The target is a TCTP domain-containing protein from Trichoplax, possibly a single domain of it: MIVFKDVFNDQEIFSDGIPYVLKDDLYYEIEGKMTSEVTDIPESAIGGNASAEVADETSEASSVSGINFVLANRLEKIDLTKKEFQSYIKVYMKKLLGYLEENSPDRVSVFKKGASAMVPKILNTFKDWDFYMGESKDSTCLLVLVNFREDGITPFGIVWKDGVNQEKY

The starting binder is a helical miniprotein of 65 residues: PSDEIREMIEDLLEFIEYELGEDEFEELEEVLFDNVDDEDEIIELFEFALFDDDSSIADFIERLQ

Co-folded model of the target and the binder:
Amino acid sequence: MIVFKDVFNDQEIFSDGIPYVLKDDLYYEIEGKMTSEVTDIPESAIGGNASAEVADETSEASSVSGINFVLANRLEKIDLTKKEFQSYIKVYMKKLLGYLEENSPDRVSVFKKGASAMVPKILNTFKDWDFYMGESKDSTCLLVLVNFREDGITPFGIVWKDGVNQEKY
Amino acid sequence: PSDEIREMIEDLLEFIEYELGEDEFEELEEVLFDNVDDEDEIIELFEFALFDDDSSIADFIERLQ
Repeated sequence: MIVFKDVFNDQEIFSDGIPYVLKDDLYYEIEGKMTSEVTDIPESAIGGNASAEVADETSEASSVSGINFVLANRLEKIDLTKKEFQSYIKVYMKKLLGYLEENSPDRVSVFKKGASAMVPKILNTFKDWDFYMGESKDSTCLLVLVNFREDGITPFGIVWKDGVNQEKY
Repeated sequence: PSDEIREMIEDLLEFIEYELGEDEFEELEEVLFDNVDDEDEIIELFEFALFDDDSSIADFIERLQ
């Protein structure tokens, strides 16, 4: 089992328990699924769920739970305005660059060029992105960027490669 | 510039607005909208904005050359 931990606070962000790919030697893309499973125990919900017509796909929307990798890694959504994200990403990117210059200087060129291409794309589509913190709830460290595929129902997560360390367990 | 390029320029200007004086910002805004229609040039300016410390408007103007 491989666990990916935030380089700054050592918090688990995700693991190889859910499919992911490395793209452009720059970021991991976590392939998510909406959780559609609901506990169908009639005894606990005899007044509400006994009808069964109301139990279609609506139950997962009310709890903000529903993305498997968010639940599995105990990620917590944070609401950011575009200006707040801009302030965050400036600080985080410089912090990560400084970390790479000290610890992985061969990564600096790929990271700088890659981030400079990707950040504008995120800003251009800002309203489509959600942001998630690791379990420590430290919003100054890595945020998982979450969006949906063109089908509008398949979620995915973005994690900067250089923002996490792999640990084998 | 296309609508996409125009929006990227607006994002860049918003990204750096706190680092500039009012006159410098207006000069940069005019230069960008008049001269930039290439995504790659905007990306280079974002690299400057993300990773260079305390950059002045002069550095951004020079990058347009």

The site is helical, with a hydrophobic patch around the target's Ile89, Met93, Leu97, Phe111, Val119 and Leu123, bordered by lysines. The binder meets it mainly through helix 1, which carries Phe15, and helix 3, which carries Phe46, Leu50 and Phe51. Throughout, residues numbered above 65 are the target's and the rest are the binder's.

All structures and outcomes here are model predictions, not experimental results. Each trial is compared with the parent sequence, the best design up to that point.

## Trial 1: positions 11 and 14

With Asp11 to Ile and Glu14 to Asp, the predicted interaction benefits. Ile11 gives up the aspartate's salt bridge to Lys82 but extends its packing from Leu123 to Pro120 and Asn124, a plausible fit for a greasy side chain. Glu14 only rested against Gln86, whereas Asp14 hydrogen-bonds to it and pairs with Lys83. Either swap could be responsible, and both are carried forward.

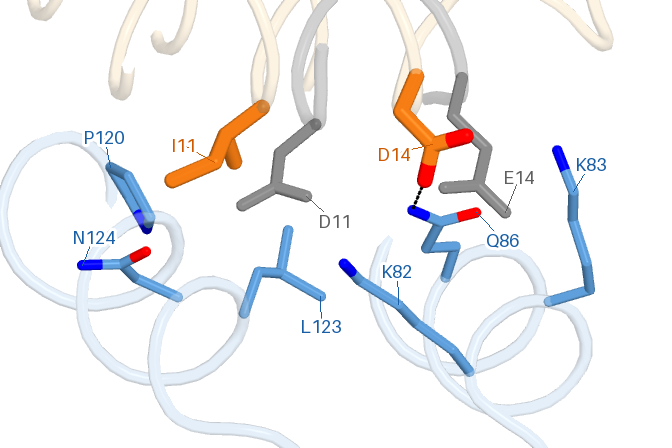
Asp11 to Ile and Glu14 to Asp, with old side chains gray, new ones orange, and the target's Lys82, Lys83, Gln86, Pro120, Leu123 and Asn124 blue. These views use one predicted model apiece and draw its polar contacts as dashes; the text counts only contacts that most of the models share.

## Trial 2: positions 43, 46 and 51

The binder with Ile43 to Tyr, Phe46 to Glu and Phe51 to Tyr should bind less avidly than the parent sequence. Tyr43 loses Ser116 and Ala117, and Glu46 puts a charge against Pro120. Tyr51 hydrogen-bonds to the Lys112 backbone but lets go of Phe111 and Ala115. Poorer nonpolar packing is the likely cost, and the parent stays.

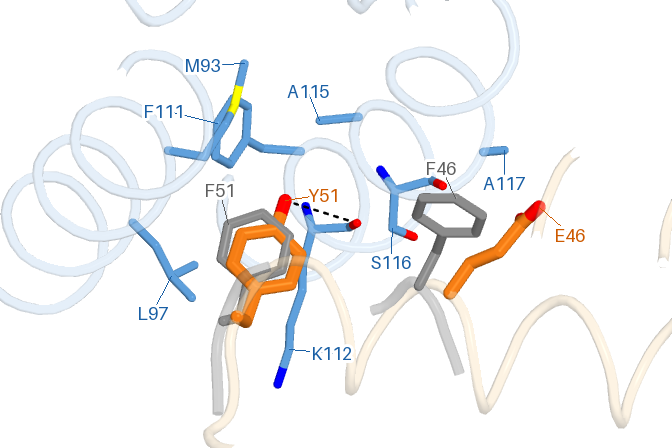
Phe51 to Tyr and Phe46 to Glu, with the target's Met93, Leu97, Phe111, Lys112 and Ser116.

## Trial 3: positions 8 and 41

For Met8 to Phe and Glu41 to Gln, the computed verdict is a gain. Met8 had no lasting contact, but the phenyl ring lies against Pro120, Lys121 and Asn124. Position 41 stays off the target, so the added packing is the likelier cause, though it is not isolated. Both swaps join the parent sequence.

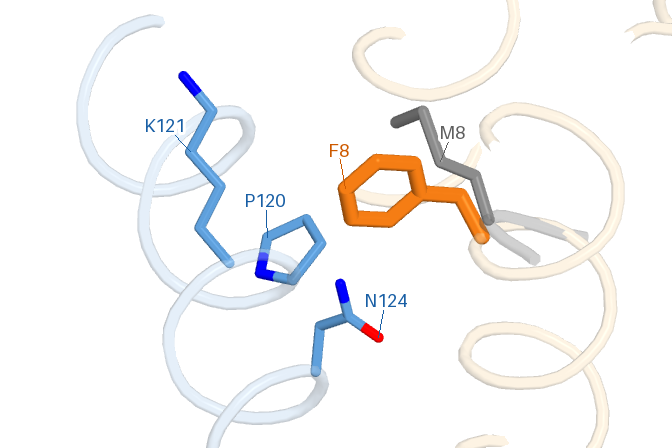
Met8 to Phe, with the target's Pro120, Lys121 and Asn124.

## Trial 4: positions 18, 43 and 54

Predicted binding improves with Tyr18 to Asp, Ile43 to Val and Asp54 to Pro. Asp18 only grazes Lys83, where the tyrosine packed. Val43 keeps Ser116 and Ala117, and position 54 stays clear of the target. These contacts do not explain the gain. All three swaps are carried forward.

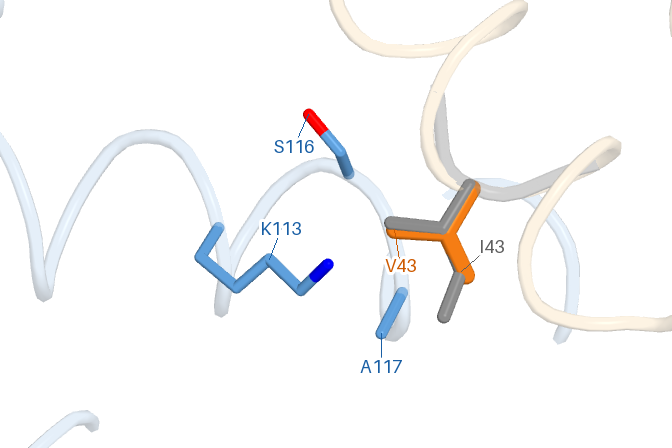
Ile43 to Val, with the target's Lys113, Ser116 and Ala117.

## Trial 5: positions 7 and 19

With Glu7 to Arg and Glu19 to Asp, the modelled interaction is essentially unaffected. Arg7 turns a glancing contact with Asn124 into a hydrogen bond, and Asp19 preserves the salt bridge to Lys90, while Glu47 loses its backbone hydrogen bond with Ser116. Neither swap is kept.

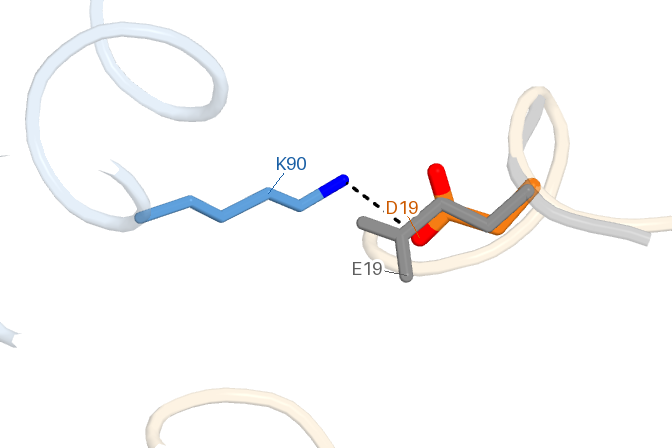
Glu19 to Asp, with the target's Lys90.

## Trial 6: positions 15 and 47

The binder with Phe15 to Glu and Glu47 to Pro should bind far less avidly than the parent sequence. Phe15 packed against Gln86, Ile89, Lys90 and Leu123, and the glutamate retains only Lys90. Pro47 forfeits the salt bridge to Lys112 and may distort helix 3, since proline lacks a backbone NH. Either could be costly, and both are dropped.

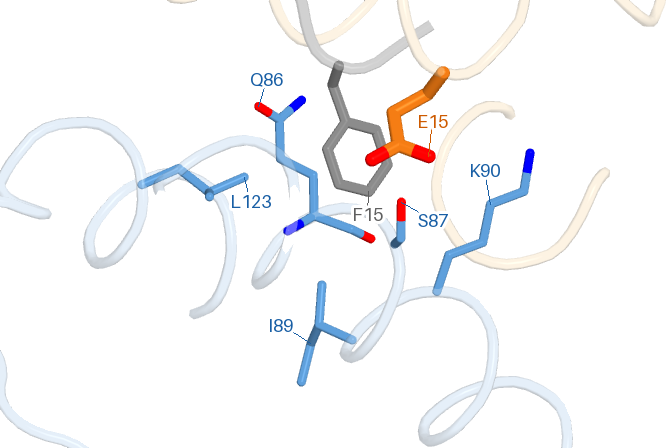
Phe15 to Glu, with the target's Gln86, Ile89, Lys90 and Leu123.

## Trial 7: positions 15 and 16

Phe15 to Leu with Ile16 to Val is computed to be neutral. Leu15 keeps Gln86 and Lys90 but no longer reaches Ile89 or Leu123, and position 16 is off the interface. A smaller hydrophobe apparently suffices at 15. The parent sequence stands.

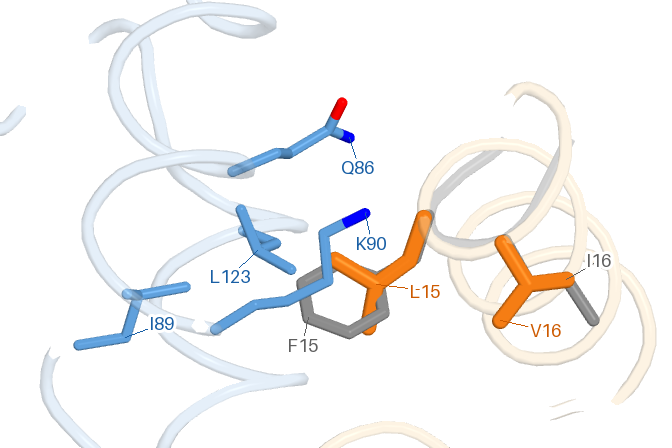
Phe15 to Leu and Ile16 to Val, with the target's Gln86, Ile89, Lys90 and Leu123.

## Trial 8: positions 7 and 55

Predicted binding holds with Glu7 to Arg and Ser55 to Arg. Arg7 again hydrogen-bonds to Asn124, while position 55, in helix 4, has no stable contact either way. A bond at the rim may gain little over bonding to water. Neither swap is kept.

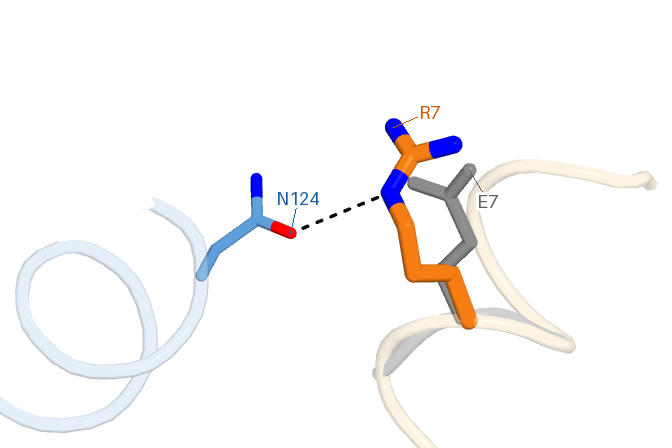
Glu7 to Arg, with the target's Asn124.

## Trial 9: positions 7, 17 and 55

With Glu7 to Arg, Glu17 to Ala and Ser55 to Arg, the predicted interaction hardly changes. This is the previous variant minus Glu17's salt bridge to Lys83, so that bridge looks dispensable, perhaps because Asp14 also pairs with the lysine. The parent stays.

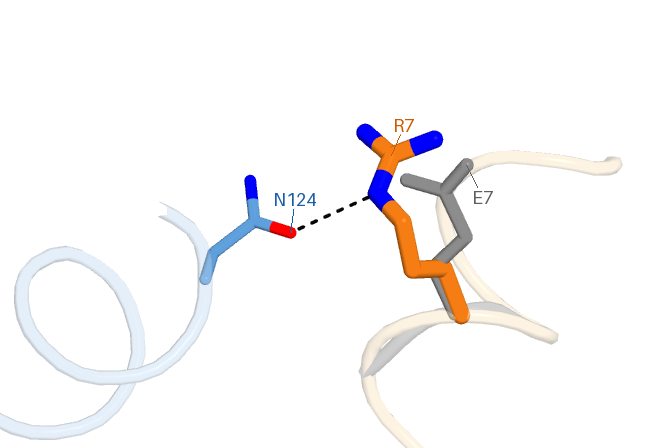
Glu7 to Arg, beside the target's Asn124.

## Trial 10: positions 11, 18 and 46

The binder with Ile11 to Phe, Asp18 to Gln and Phe46 to Tyr is expected to bind much less avidly than the parent sequence. Phe11 keeps Leu123 and Asn124 and adds Lys82, Gln18 loses a marginal touch on Lys83, and Tyr46 keeps Ser116 and Pro120. The contacts do not account for so large a loss, though crowding at 11 or a poorly solvated hydroxyl at 46 might. All are discarded.

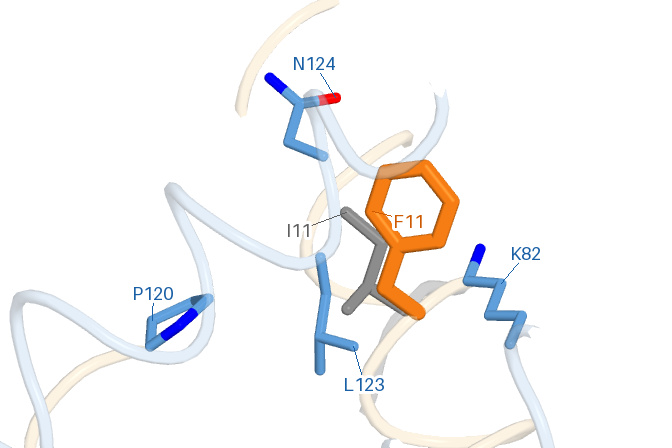
Ile11 to Phe, with the target's Lys82, Pro120, Leu123 and Asn124.

## Trial 11: positions 7 and 50

For Glu7 to Asn and Leu50 to Met, the computed verdict is neutral. Asn7 hydrogen-bonds to Asn124, as arginine did. Met50 keeps Val119 and trades Met93 for Ala115 and Ser116, suggesting that a flexible hydrophobe can settle differently at little cost. The parent is retained.

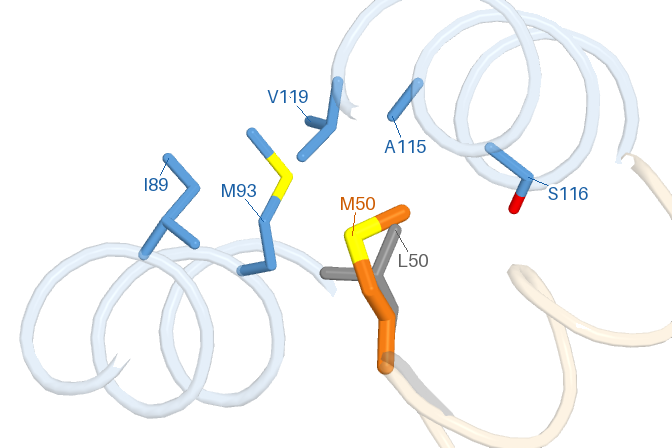
Leu50 to Met, with the target's Met93, Ala115, Ser116 and Val119.

## Trial 12: positions 15, 47 and 50

Predicted binding worsens sharply with Phe15 to Asn, Glu47 to Asp and Leu50 to Gln. Asn15 merely brushes Gln86, and Asp47 keeps the Lys112 salt bridge but loses Ser116. Gln50 leaves Val119 and hydrogen-bonds to the Lys90 backbone. Amides probably cover the hydrophobic patch poorly, and nothing is kept.

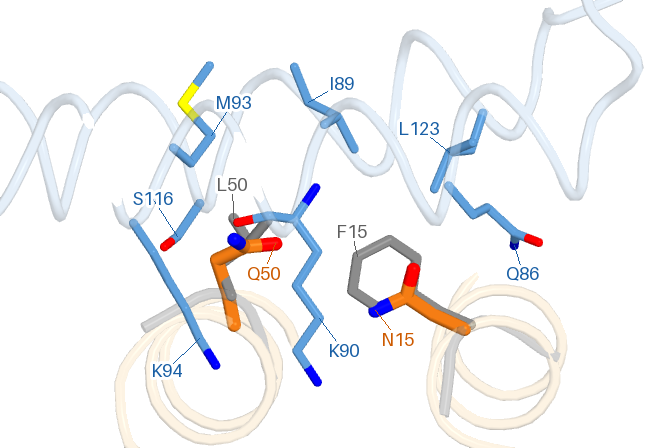
Leu50 to Gln and Phe15 to Asn, with the target's Gln86, Ile89, Lys90, Met93 and Leu123.

## Trial 13: positions 46 and 50

With Phe46 to Gln and Leu50 to Glu, the predicted interaction suffers badly. Phe46 lay on Ser116 and Pro120, and Leu50 on Met93 and Val119. The variant cannot be placed reliably, so its contacts are unknown. Making this face of helix 3 polar presumably removes its anchorage. The parent stays.

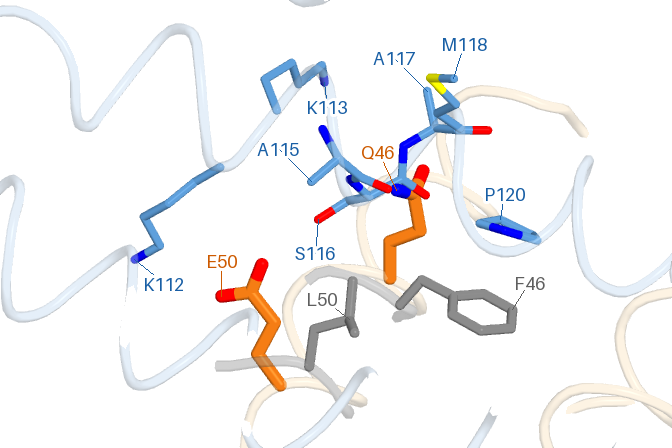
Leu50 to Glu and Phe46 to Gln, laid onto the parent's pose, with the target's Ala115, Ser116 and Pro120.

## Trial 14: positions 15, 39 and 51

The binder with Phe15 to Met, Glu39 to Leu and Phe51 to Met should bind less avidly than the parent sequence. Met15 loses Ile89 and Leu123, as leucine did without penalty, and Leu39 gives up a faint contact with Lys121. Met51 keeps Met93, Leu97, Phe111 and Lys112 but may fill that space less well than a ring. The cause is unresolved, and the swaps are dropped.

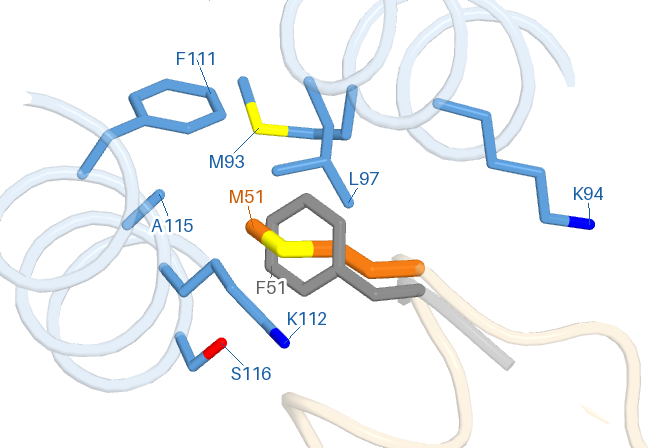
Phe51 to Met, with the target's Met93, Leu97, Phe111 and Lys112.

## Trial 15: positions 19 and 43

Glu19 to Trp with Val43 to Ile comes out neutral in the prediction. Trp19 only skims Lys90, so the lost salt bridge seems to matter little. Ile43 sits on Ser116 and Ala117 just as valine does, hinting that Val43 did not drive the gain in trial 4. The parent stands.

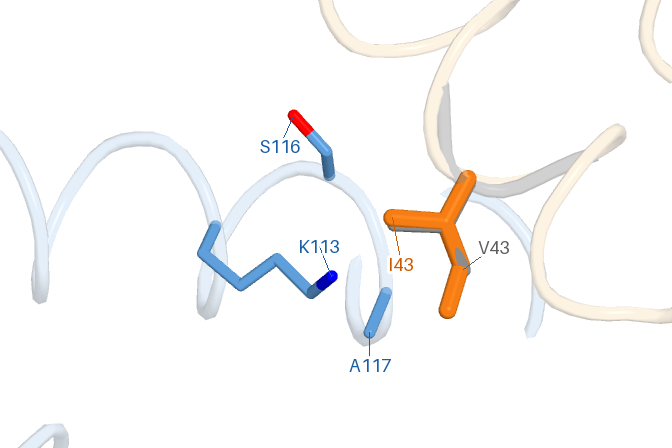
Val43 to Ile, with the target's Lys113, Ser116 and Ala117.

## Trial 16: positions 31 and 43

Modelled binding holds with Val31 to Ile and Val43 to Pro. Position 31, in helix 2, is off the interface. Pro43 keeps Ala117 but loses Ser116, and new packing by Ile42 on Pro120 and Phe46 on Leu123 may compensate. Neither swap is kept.

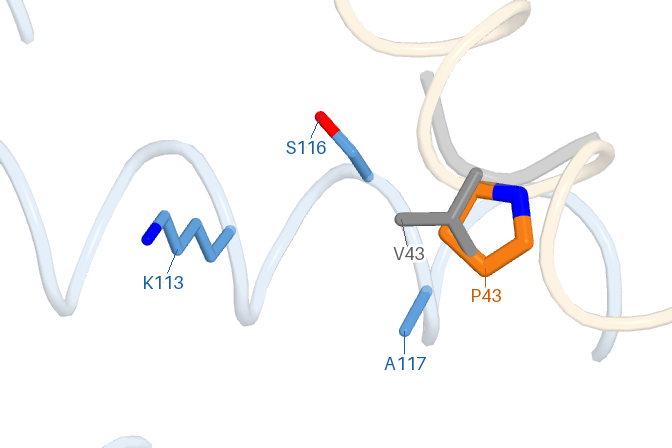
Val43 to Pro, with the target's Lys113, Ser116 and Ala117.

## Trial 17: positions 51 and 52

With Phe51 to Asp and Asp52 to Gln, the predicted interaction suffers heavily. Asp51 abandons Met93, Leu97, Phe111 and Lys112 and just grazes Lys94. The loop residue 52 moves from the edge of Lys94 onto Lys90. Vacating the ring's hydrophobic pocket is the likelier cause, and the parent stays.

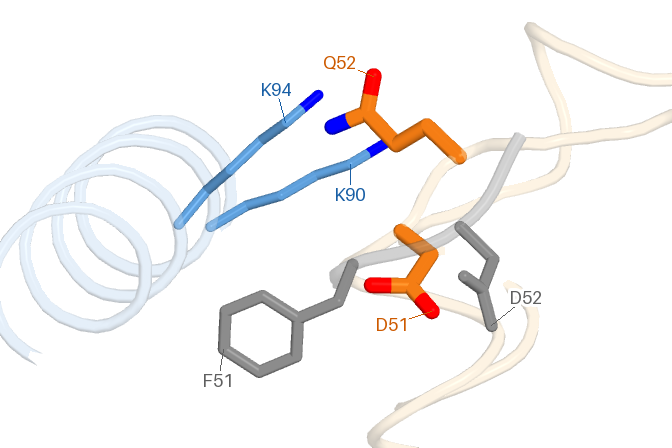
Phe51 to Asp and Asp52 to Gln, with the old binder laid onto the new pose beside the target's Lys90 and Lys94.

## The best design

The best design comes from trial 4 and carries Phe8, Ile11, Asp14, Asp18, Gln41, Val43 and Pro54. It is predicted to bind far better than the start, with a confidently modelled interface.

Its sequence is: PSDEIREFIEILLDFIEDELGEDEFEELEEVLFDNVDDEDQIVELFEFALFDDPSSIADFIERLQ

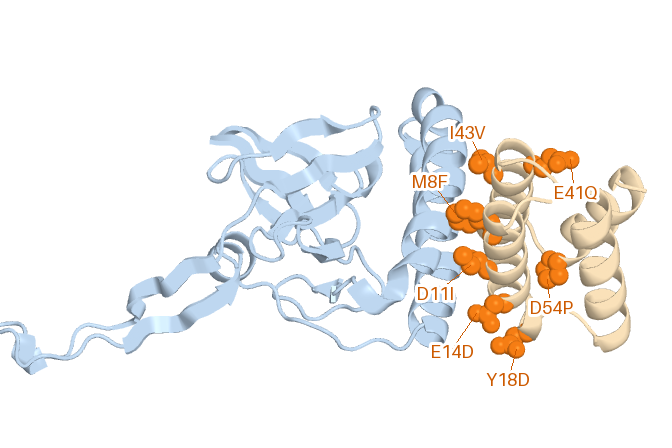
The whole final complex, target pale blue and binder pale orange, with side chains that differ from the start as orange spheres.

## What this target wants

The predictions favor a hydrophobic core at binder positions 15, 46, 50 and 51. Position 15 takes Phe or Leu against Gln86 and Lys90, and position 50 takes Leu or Met against Val119. Phe is the safest choice at 46, over Pro120, and at 51, among Met93, Leu97 and Phe111: every variant replacing either ring fares worse, though always alongside other swaps. Phe8 and Ile11 extend the packing toward Asn124, and Val, Ile or Pro serves at 43.

Around that core, the models favor acids facing the lysines, notably Asp14 at Lys83 and Glu47 at Lys112, although the salt bridges from 17 and 19 look expendable and a hydrogen bond from 7 brings no evident gain. Above all, they argue against charged or amide side chains in the core, which accompany most of the largest losses.